User: The target is the bacterial Immunity MXAN-0049 protein domain-containing protein.

Target sequence: MYWLRIACDYPNNYWFEYQHPDISGSAFSQCKSIETYEGHFFTLKSKVSENALLAYDFYYSDGPIFISPRLASLISCHDVFRTDVQLIDATVSVNEDKQQGYKIINLLREVSCIDMEASESQPILSYLPNGPRKFSKIVFKENVIENFSMARCSEYKACIIISNEFKELLSKNNMKGIEFVDPSLLI

Starting nanobody, numbered sequentially: EVQLVESGGGLVQPGGSLRLSCAASGFTLGRSFMSWVRQAPGKGLEWVATIGLGFSAWDYVDSVKGRFTISRDNAKKSLYLQMNSLRAEDTAVYYCAKDGDDDDPESYRGQGTLVTVSS

Here is the predicted structure of the unmutated complex.
């Protein structure tokens, strides 16, 4: 398995604003399906090169993650994703131009995969040592028995993991906006 | 220099709603972990909610899940906490907080804004 991260060179001015009249961005971090399929808007107010921006496949916002039409098609062609992700229509506006075929990727699967004793974490807030934590070093368990293509770690939901097969699919298609971290190389 | 200024606190009845705001300066808001923390009278600090980076979403203490929503507006350099279905136990001073980073490992919080939930 691989730890999926935001590409280190992802431009700061490529962050979208998410808007929905009834749903907050927090709904997409719960690993639960969303029953509202319409009205999900993403707007980029920064002036950018449209061609450069639209060459990406993973996009980030102050709400959920959304993906390019070609990545959405790739995922839809593989039945292995049906239990792991939900694809929801995204209305994307760039320089006042609406873009077609973009999808929110809502993760539905949790997998216990982090060795908490071997991993290094620190409080998000230094003056609250018993508060929530972020990880500076993640060590994964050696014997993850669960079968998945894409999931959040139950120990740390900000950590998204993918199967070797999905990593190879993303690499083969040169999908842009992400990086892969091999956990075996972090020792 | 990091500055965080909370506003929007006040007196509200149980079941009511309130929206807290935090004006942030001296750092890139959209590239930082941001949190709300609170301190009830006579009690220690309690973490309420965090908004993170990228794949990292949003997390809430169990007592506010489904009632509170953390959000940010990077253009206005503002962090928000929408509080719905307020209860007496939500009475506290609420603080906007920024985590430490590689350049400055210390965490920051503002002066706070008082929320009183009372009949």
């Amino acid at each position: 398995m691989y730890w999926l991260r935001i590409a280190c060179d992802y431009p700061n001015n490529y962050w979208f604003e998410y808007q929905h009249p009834d749903i907050s961005g927090s709904a997409f971090s719960q690993c639960k399906s969303i029953e509202t399929y319409e009205g999900h808007f993403f707007t980029l107010k920064s002036k950018v090169s449209e061609n450069a921006l639209l060459a990406y496949d993973f996009y980030y916002s102050d709400g959920p993650i959304f993906i390019s039409p070609r990545l959405a098609s790739l995922i839809s062609c593989h039945d292995v994703f049906r239990t792991d992700v939900q694809l929801i229509d995204a209305t994307v506006s760039v320089n006042e131009d609406k873009q077609q075929g973009y999808k929110i990727i809502n993760l539905l699967r949790e997998v216990s995969c982090i060795d908490m004793e071997a991993s290094e974490s620190q409080p998000i807030l230094s003056y609250l040592p018993n508060g929530p934590r972020k990880f500076s070093k993640i060590v994964f368990k050696e014997n993850v028995i669960e079968n998945f293509s894409m999931a959040r770690c139950s120990e740390y939901k900000a950590c998204i993991i993918i199967s070797n097969e999905f990593k190879e699919l993303l690499s083969k298609n040169n999908m842009k906006g992400i990086e892969f971290v091999d956990p075996s190389l972090l020792i | 220099e990091v500055q965080l200024v909370e506003s929007g606190g006040g007196l509200v009845q149980p079941g009511g709603s309130l929206r807290l705001s935090c004006a942030a300066s001296g750092f890139t808001l959209g590239r930082s972990f941001m949190s709300w923390v609170r301190q009830a009278p006579g009690k220690g600090l309690e973490w309420v909610a965090t908004i993170g980076l990228g794949f990292s979403a949003w997390d809430y203490v169990d007592s506010v899940k489904g009632r509170f929503t953390i959000s940010r507006d990077n253009a206005k350099k503002s962090l928000y906490l929408q509080m719905n279905s307020l209860r007496a136990e939500d009475t506290a001073v609420y603080y906007c907080a920024k985590d430490g980073d590689d350049d400055d490992p210390e965490s920051y919080r503002g002066q706070g804004t008082l929320v009183t939930v009372s009949s």

Expert: Every structure and outcome here is a computed prediction, with no experiment to confirm it.

User: What happens with histidine in place of the binder's Phe33 and threonine in place of its Ser107?

Expert: Predicted binding is essentially unchanged, so the starting sequence remains the working design. Phe33 packs against target Ile124 and Lys134, whereas histidine only grazes Ile124. Threonine keeps a hydrogen bond to target Ser126 but loses Tyr127. These losses carry no evident net cost.

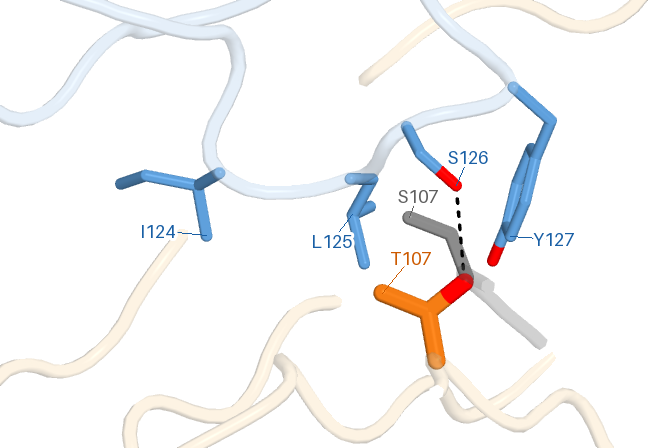
Threonine in place of Ser107 near target Leu125, Ser126 and Tyr127, with the old side chain gray, the new orange and the target blue. Throughout, dashed lines are the polar contacts of just the one model drawn; the text follows the consensus of the predictions, so the two can differ.

User: And serine in place of Gly52, with glutamate in place of Asp99?

Expert: Predicted binding is improved, and both substitutions enter the working design. Serine adds a faint contact with target Ala158. The longer glutamate keeps the salt bridge to target Lys134 and rests against that lysine instead of Ile124. Either change could be responsible.

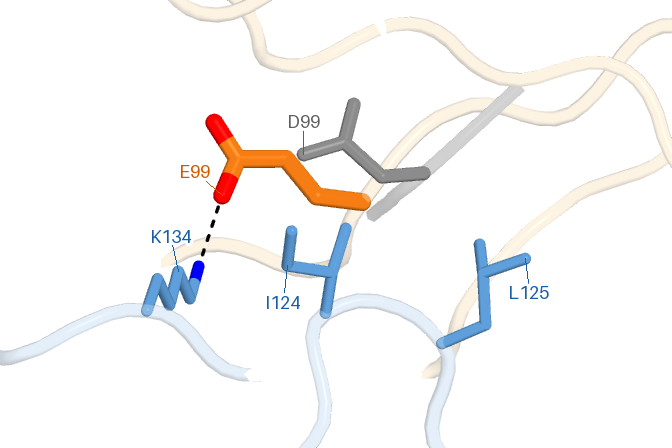
Glutamate in place of Asp99, beside target Ile124, Leu125 and Lys134.

User: How about isoleucine in place of Thr28 and glutamate in place of Phe33?

Expert: This pair reduces predicted binding. Position 28 loses its light touch on target Asn12, and glutamate only skims target Ile124, Lys134 and Tyr156. A charge may be unwelcome beside the hydrophobic Ile124, even with a lysine nearby.

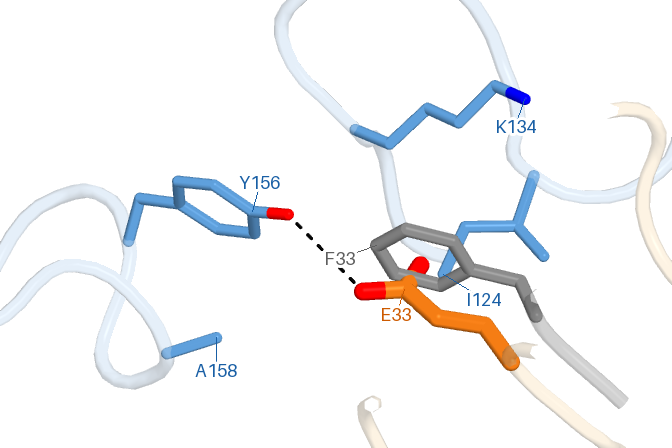
Glutamate in place of Phe33, near target Ile124, Lys134 and Tyr156.

User: What about glutamate in place of Ser52 and threonine in place of Tyr108?

Expert: Predicted binding stays about the same, and neither is kept. Glutamate sits more fully against target Ala158, while threonine brushes target Tyr127 just as the larger tyrosine does.

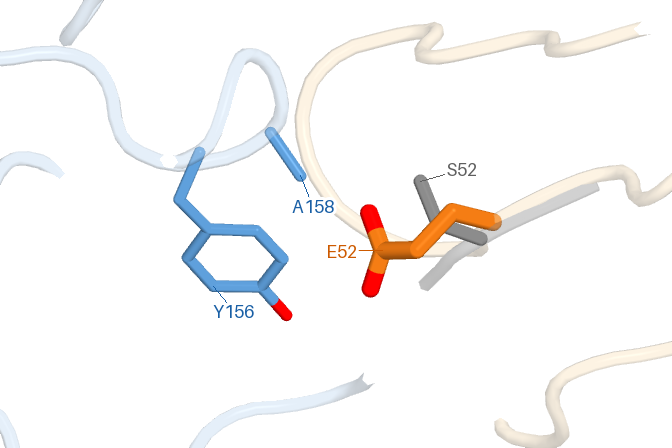
Glutamate in place of Ser52, with target Tyr156 and Ala158.

User: Suppose tyrosine goes in place of both Ala57 and Glu99?

Expert: Predicted binding is greatly reduced. Position 57 still meets target Ala158, and binder Leu53 gains contact with target Trp15. Tyr99 lies against target Ile124 and Lys134 but cannot form the salt bridge, a plausible source of the loss.

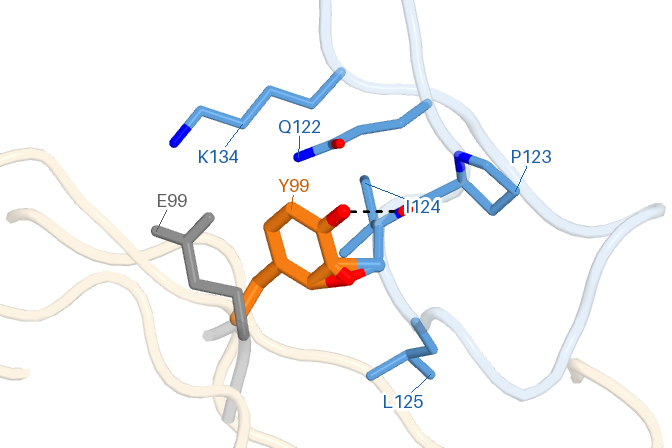
Tyrosine in place of Glu99, near target Ile124, Leu125 and Lys134.

User: What comes of tyrosine in place of Trp58 and threonine in place of Ser107?

Expert: The result is reduced predicted binding. Tyrosine trades packing against target Asp62 and Gly63 for contact with Gly25 and a hydrogen bond to the Asp62 backbone. Threonine loses target Tyr127 and, unlike in the first round, every hydrogen bond to Ser126. The two effects cannot be separated.

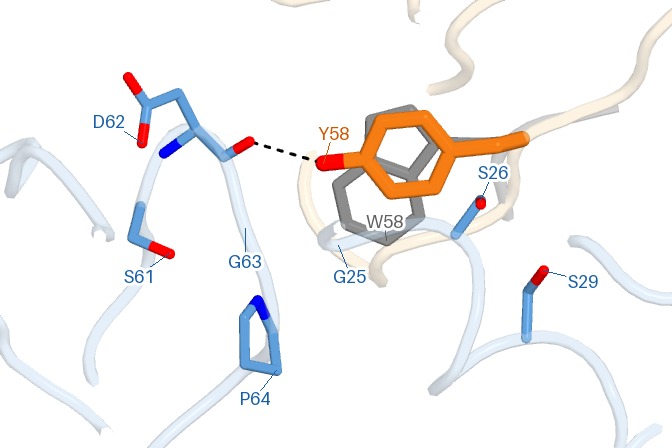
Tyrosine in place of Trp58, among target Gly25, Ser26, Asp62 and Gly63.

User: And glycine in place of Ser35, with aspartate in place of Glu106?

Expert: They leave predicted binding effectively unchanged, and the working design stands. Both contacts are marginal: glycine gives up a light touch on target Ile124 and Leu125, and either acid just reaches target Ser126.

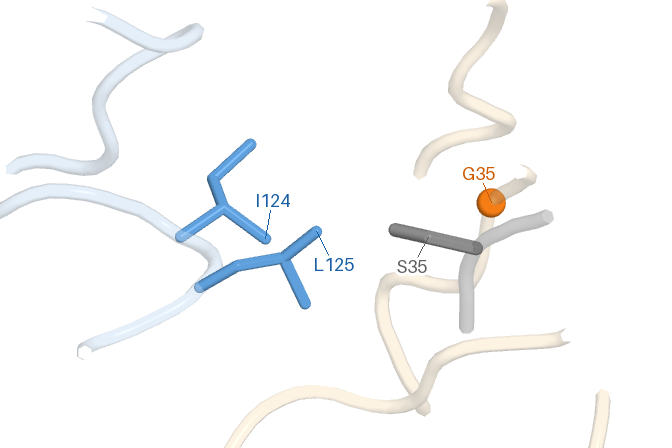
Glycine in place of Ser35, beside target Ile124 and Leu125.

User: How does the binder fare with methionine in place of Phe55 and arginine in place of Ala97?

Expert: Predicted binding is sharply reduced, and no reliable bound arrangement emerges. In the working design, Phe55 occupies a hydrophobic target pocket of Leu4, Ile6, Tyr60, Ile65 and Ile160, while Ala97 sits against target Leu125. A long, charged arginine may not fit where alanine does.

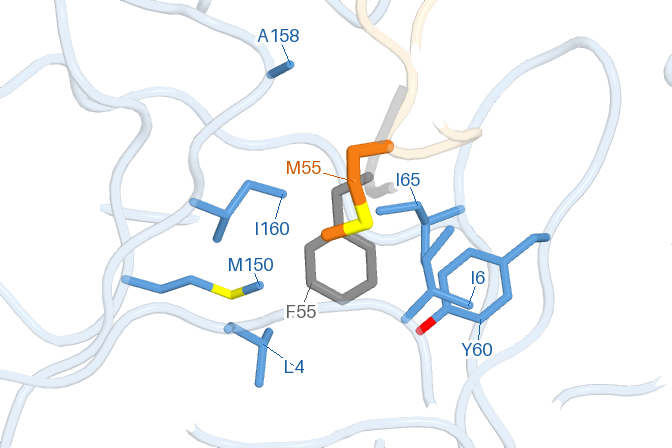
Methionine in place of Phe55, among target Leu4, Ile6, Tyr60, Ile65 and Ile160.

User: What if methionine in place of Phe55 comes with aspartate in place of Glu99?

Expert: Now predicted binding is about unchanged, and neither is adopted. Methionine fills the same pocket and adds a backbone hydrogen bond to target Arg152, while aspartate preserves the bridge to target Lys134. A flexible hydrophobic residue seems acceptable at 55, which points to Arg97 as the previous round's problem.

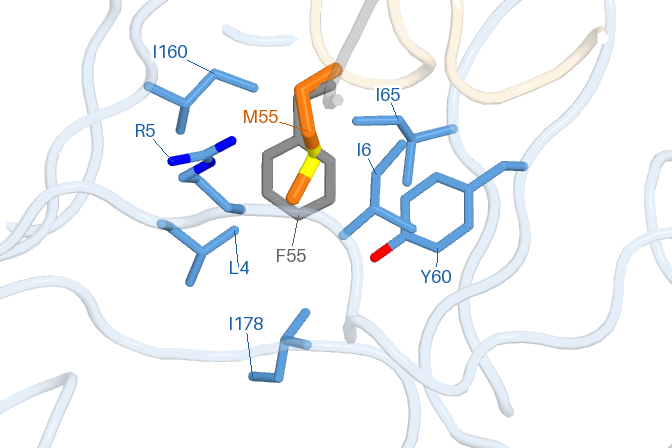
Methionine in place of Phe55, with target Leu4, Arg5, Ile6 and Tyr60.

User: What about glutamate in place of Ser35 and glutamine in place of Glu99?

Expert: Together they reduce predicted binding. Glutamine resembles glutamate in shape but is neutral, so the salt bridge to target Lys134 becomes a hydrogen bond. Glu35 meanwhile presses a charge against the target's hydrophobic Ile124 and Leu125. Both could be costly.

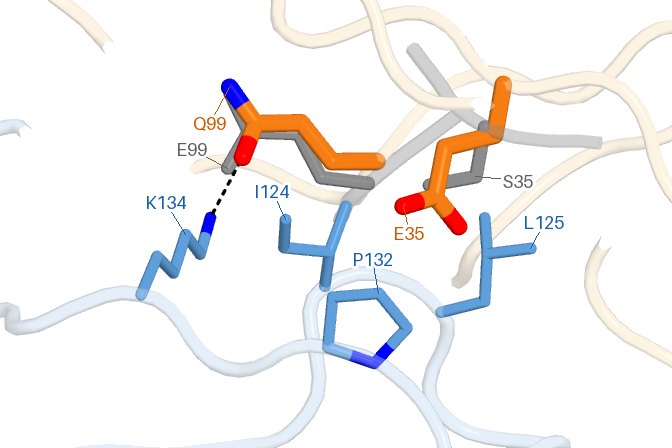
Glutamine in place of Glu99 and glutamate in place of Ser35, near target Ile124, Leu125 and Lys134.

User: And isoleucine in place of Glu99, with phenylalanine in place of Tyr108?

Expert: Predicted binding is reduced. Isoleucine exchanges the salt bridge for packing against target Ile124 and Leu125, while binder Ala97 and Ser107 lose their hold on Leu125. Phe108 makes no lasting contact. Hydrophobic packing apparently does not replace the charge pair.

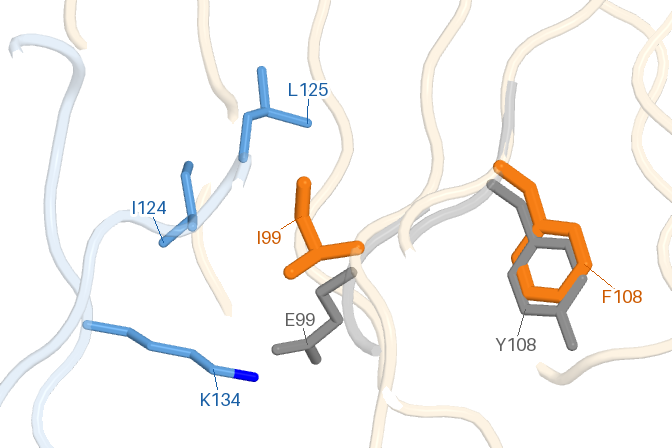
Isoleucine in place of Glu99 and phenylalanine in place of Tyr108, with target Ile124, Leu125 and Lys134.

User: What follows from tyrosine in place of Phe33 and aspartate in place of Glu99?

Expert: This round reduces predicted binding, and the contacts do not explain why. Tyrosine retains the ring's packing and adds a hydrogen bond to target Tyr156, and aspartate still pairs with target Lys134.

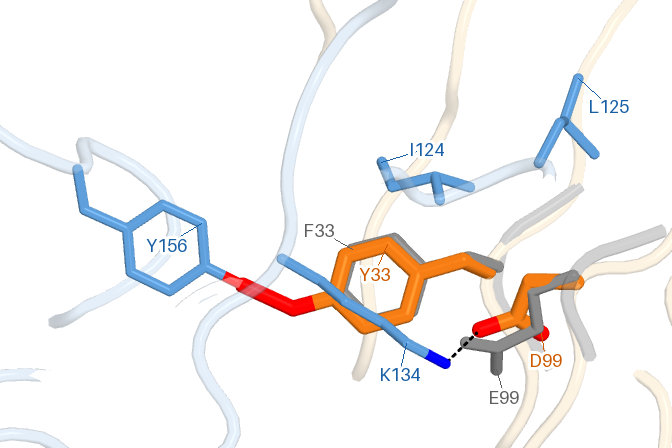
Tyrosine in place of Phe33 and aspartate in place of Glu99, near target Ile124, Lys134 and Tyr156.

User: And tyrosine in place of Phe33 with arginine in place of Ser35?

Expert: Predicted binding is heavily reduced, with no dependable placement of the binder. Ser35 lies at the edge of target Ile124 and Leu125, where a bulky charged residue might clash, though the tyrosine may also contribute.

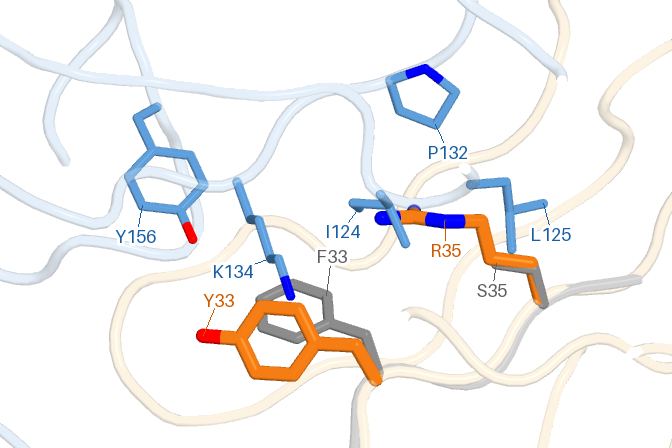
Tyrosine in place of Phe33 and arginine in place of Ser35, overlaid on the earlier pose beside target Ile124, Leu125 and Lys134.

User: What does arginine do in place of both Phe55 and Ala57?

Expert: It greatly reduces predicted binding. Arg55 leaves the pocket for target Trp15, Arg57 loses target Ala158, and binder Arg31 no longer bonds to the backbone of target Ala7. A pocket that accepts phenylalanine and methionine probably disfavors a buried charge.

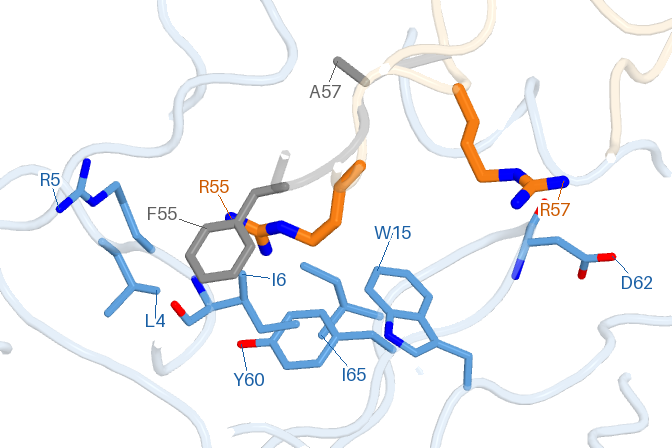
Arginine in place of Phe55 and Ala57 near target Trp15, Tyr60 and Ile65, with the old binder overlaid on the new pose.

User: How about leucine in place of Phe33 and phenylalanine in place of Glu99?

Expert: Predicted binding is reduced by a wide margin. Leucine scarcely reaches target Ile124, and Phe99 settles against Ile124 and Leu125 with no salt bridge. Binder Gly100 loses its hydrogen bond to target Lys134, and binder Ser107 loses target Tyr127, suggesting a broader disturbance of the CDR3 loop.

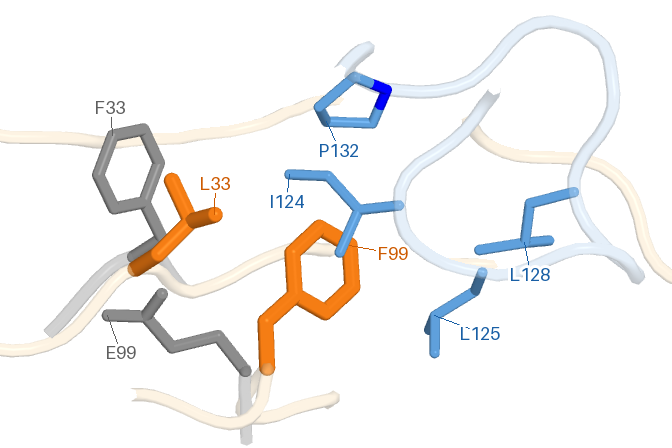
Phenylalanine in place of Glu99 and leucine in place of Phe33 near target Ile124 and Leu125, with the old binder overlaid on the new pose.

User: What about leucine in place of Ser56 and threonine in place of Trp58?

Expert: Predicted binding is greatly improved, and both join the working design. Where serine only grazes target Arg152, leucine forms a backbone hydrogen bond to it and covers target Gly25 and Gly63. Glycines lack side chains, letting a nonpolar group lie close to the backbone.

The smaller threonine gives up tryptophan's packing against target Ser26, Asp62 and Gly63, perhaps making room for leucine. Elsewhere, binder Arg31 and Asn74 gain hydrogen bonds to target Asn12 and Asp62, respectively. The credit belongs to the pair.

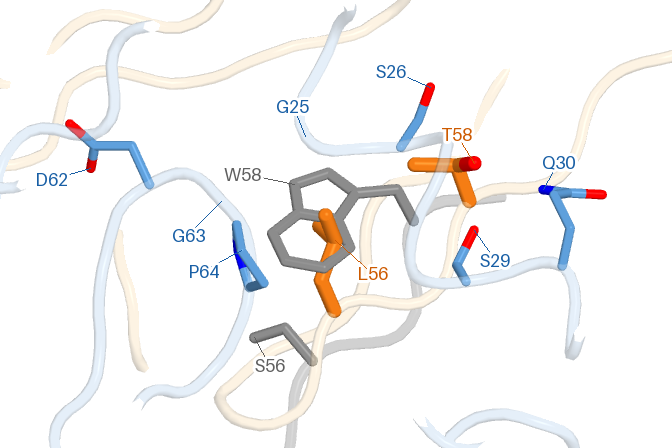
Leucine in place of Ser56 and threonine in place of Trp58, among target Gly25, Ser26, Asp62 and Gly63.

User: And tyrosine in place of Phe33, with serine in place of Leu56?

Expert: These strongly reduce predicted binding. Tyrosine again bonds to target Tyr156 but no longer packs against Ala158. Serine loses leucine's packing and its bond to target Arg152, and binder Asn74 lets go of target Asp62. This fits an important role for Leu56, although every variant carrying Tyr33 also fares worse.

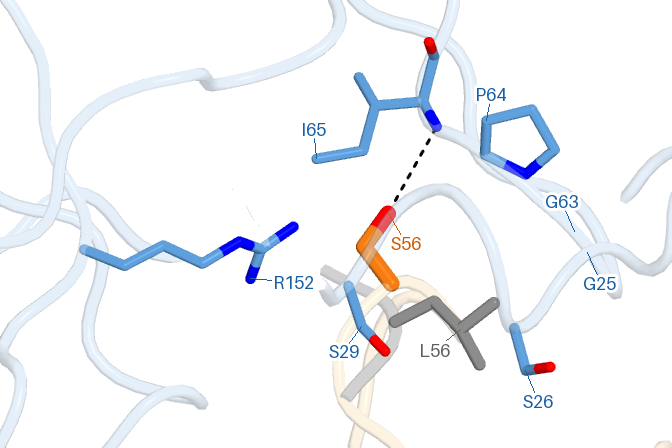
Serine in place of Leu56, near target Gly25, Gly63 and Arg152.

User: Which design is best overall, and what does this target want?

Expert: The best carries Ser52, Leu56, Thr58 and Glu99. Its predicted binding is greatly improved over the start, with moderate confidence in the modelled interface.

Its sequence: EVQLVESGGGLVQPGGSLRLSCAASGFTLGRSFMSWVRQAPGKGLEWVATISLGFLATDYVDSVKGRFTISRDNAKKSLYLQMNSLRAEDTAVYYCAKEGDDDDPESYRGQGTLVTVSS

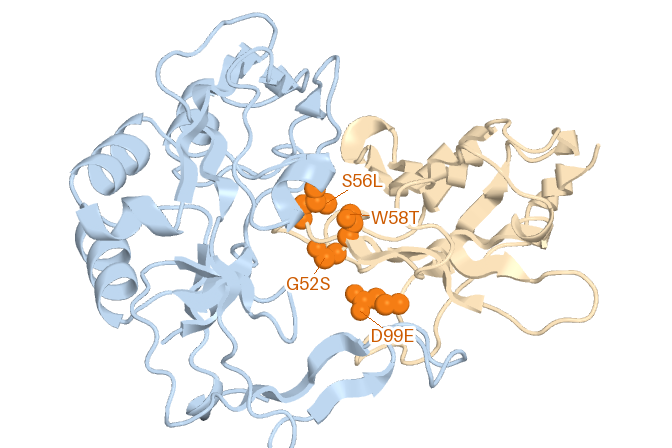
The whole final complex, with the target pale blue, the binder pale orange and side chains differing from the start as orange spheres.

The predictions favor a hydrophobic residue, phenylalanine or methionine, at binder position 55 for the pocket around target Tyr60, and an acid at 99 for target Lys134. They favor leucine at 56, paired with threonine at 58, to cover target Gly25 and Gly63. Along target Ile124 to Tyr127, they support keeping the binder's Phe33, its hydrogen-bonding Ser107 and small residues at 35 and 97.

Because substitutions come in pairs, the warnings are inferences: avoid removing the charge at 99, putting arginine into the pocket, using tyrosine at 33, or crowding target Ile124 and Leu125 with long charged side chains from 33, 35 or 97.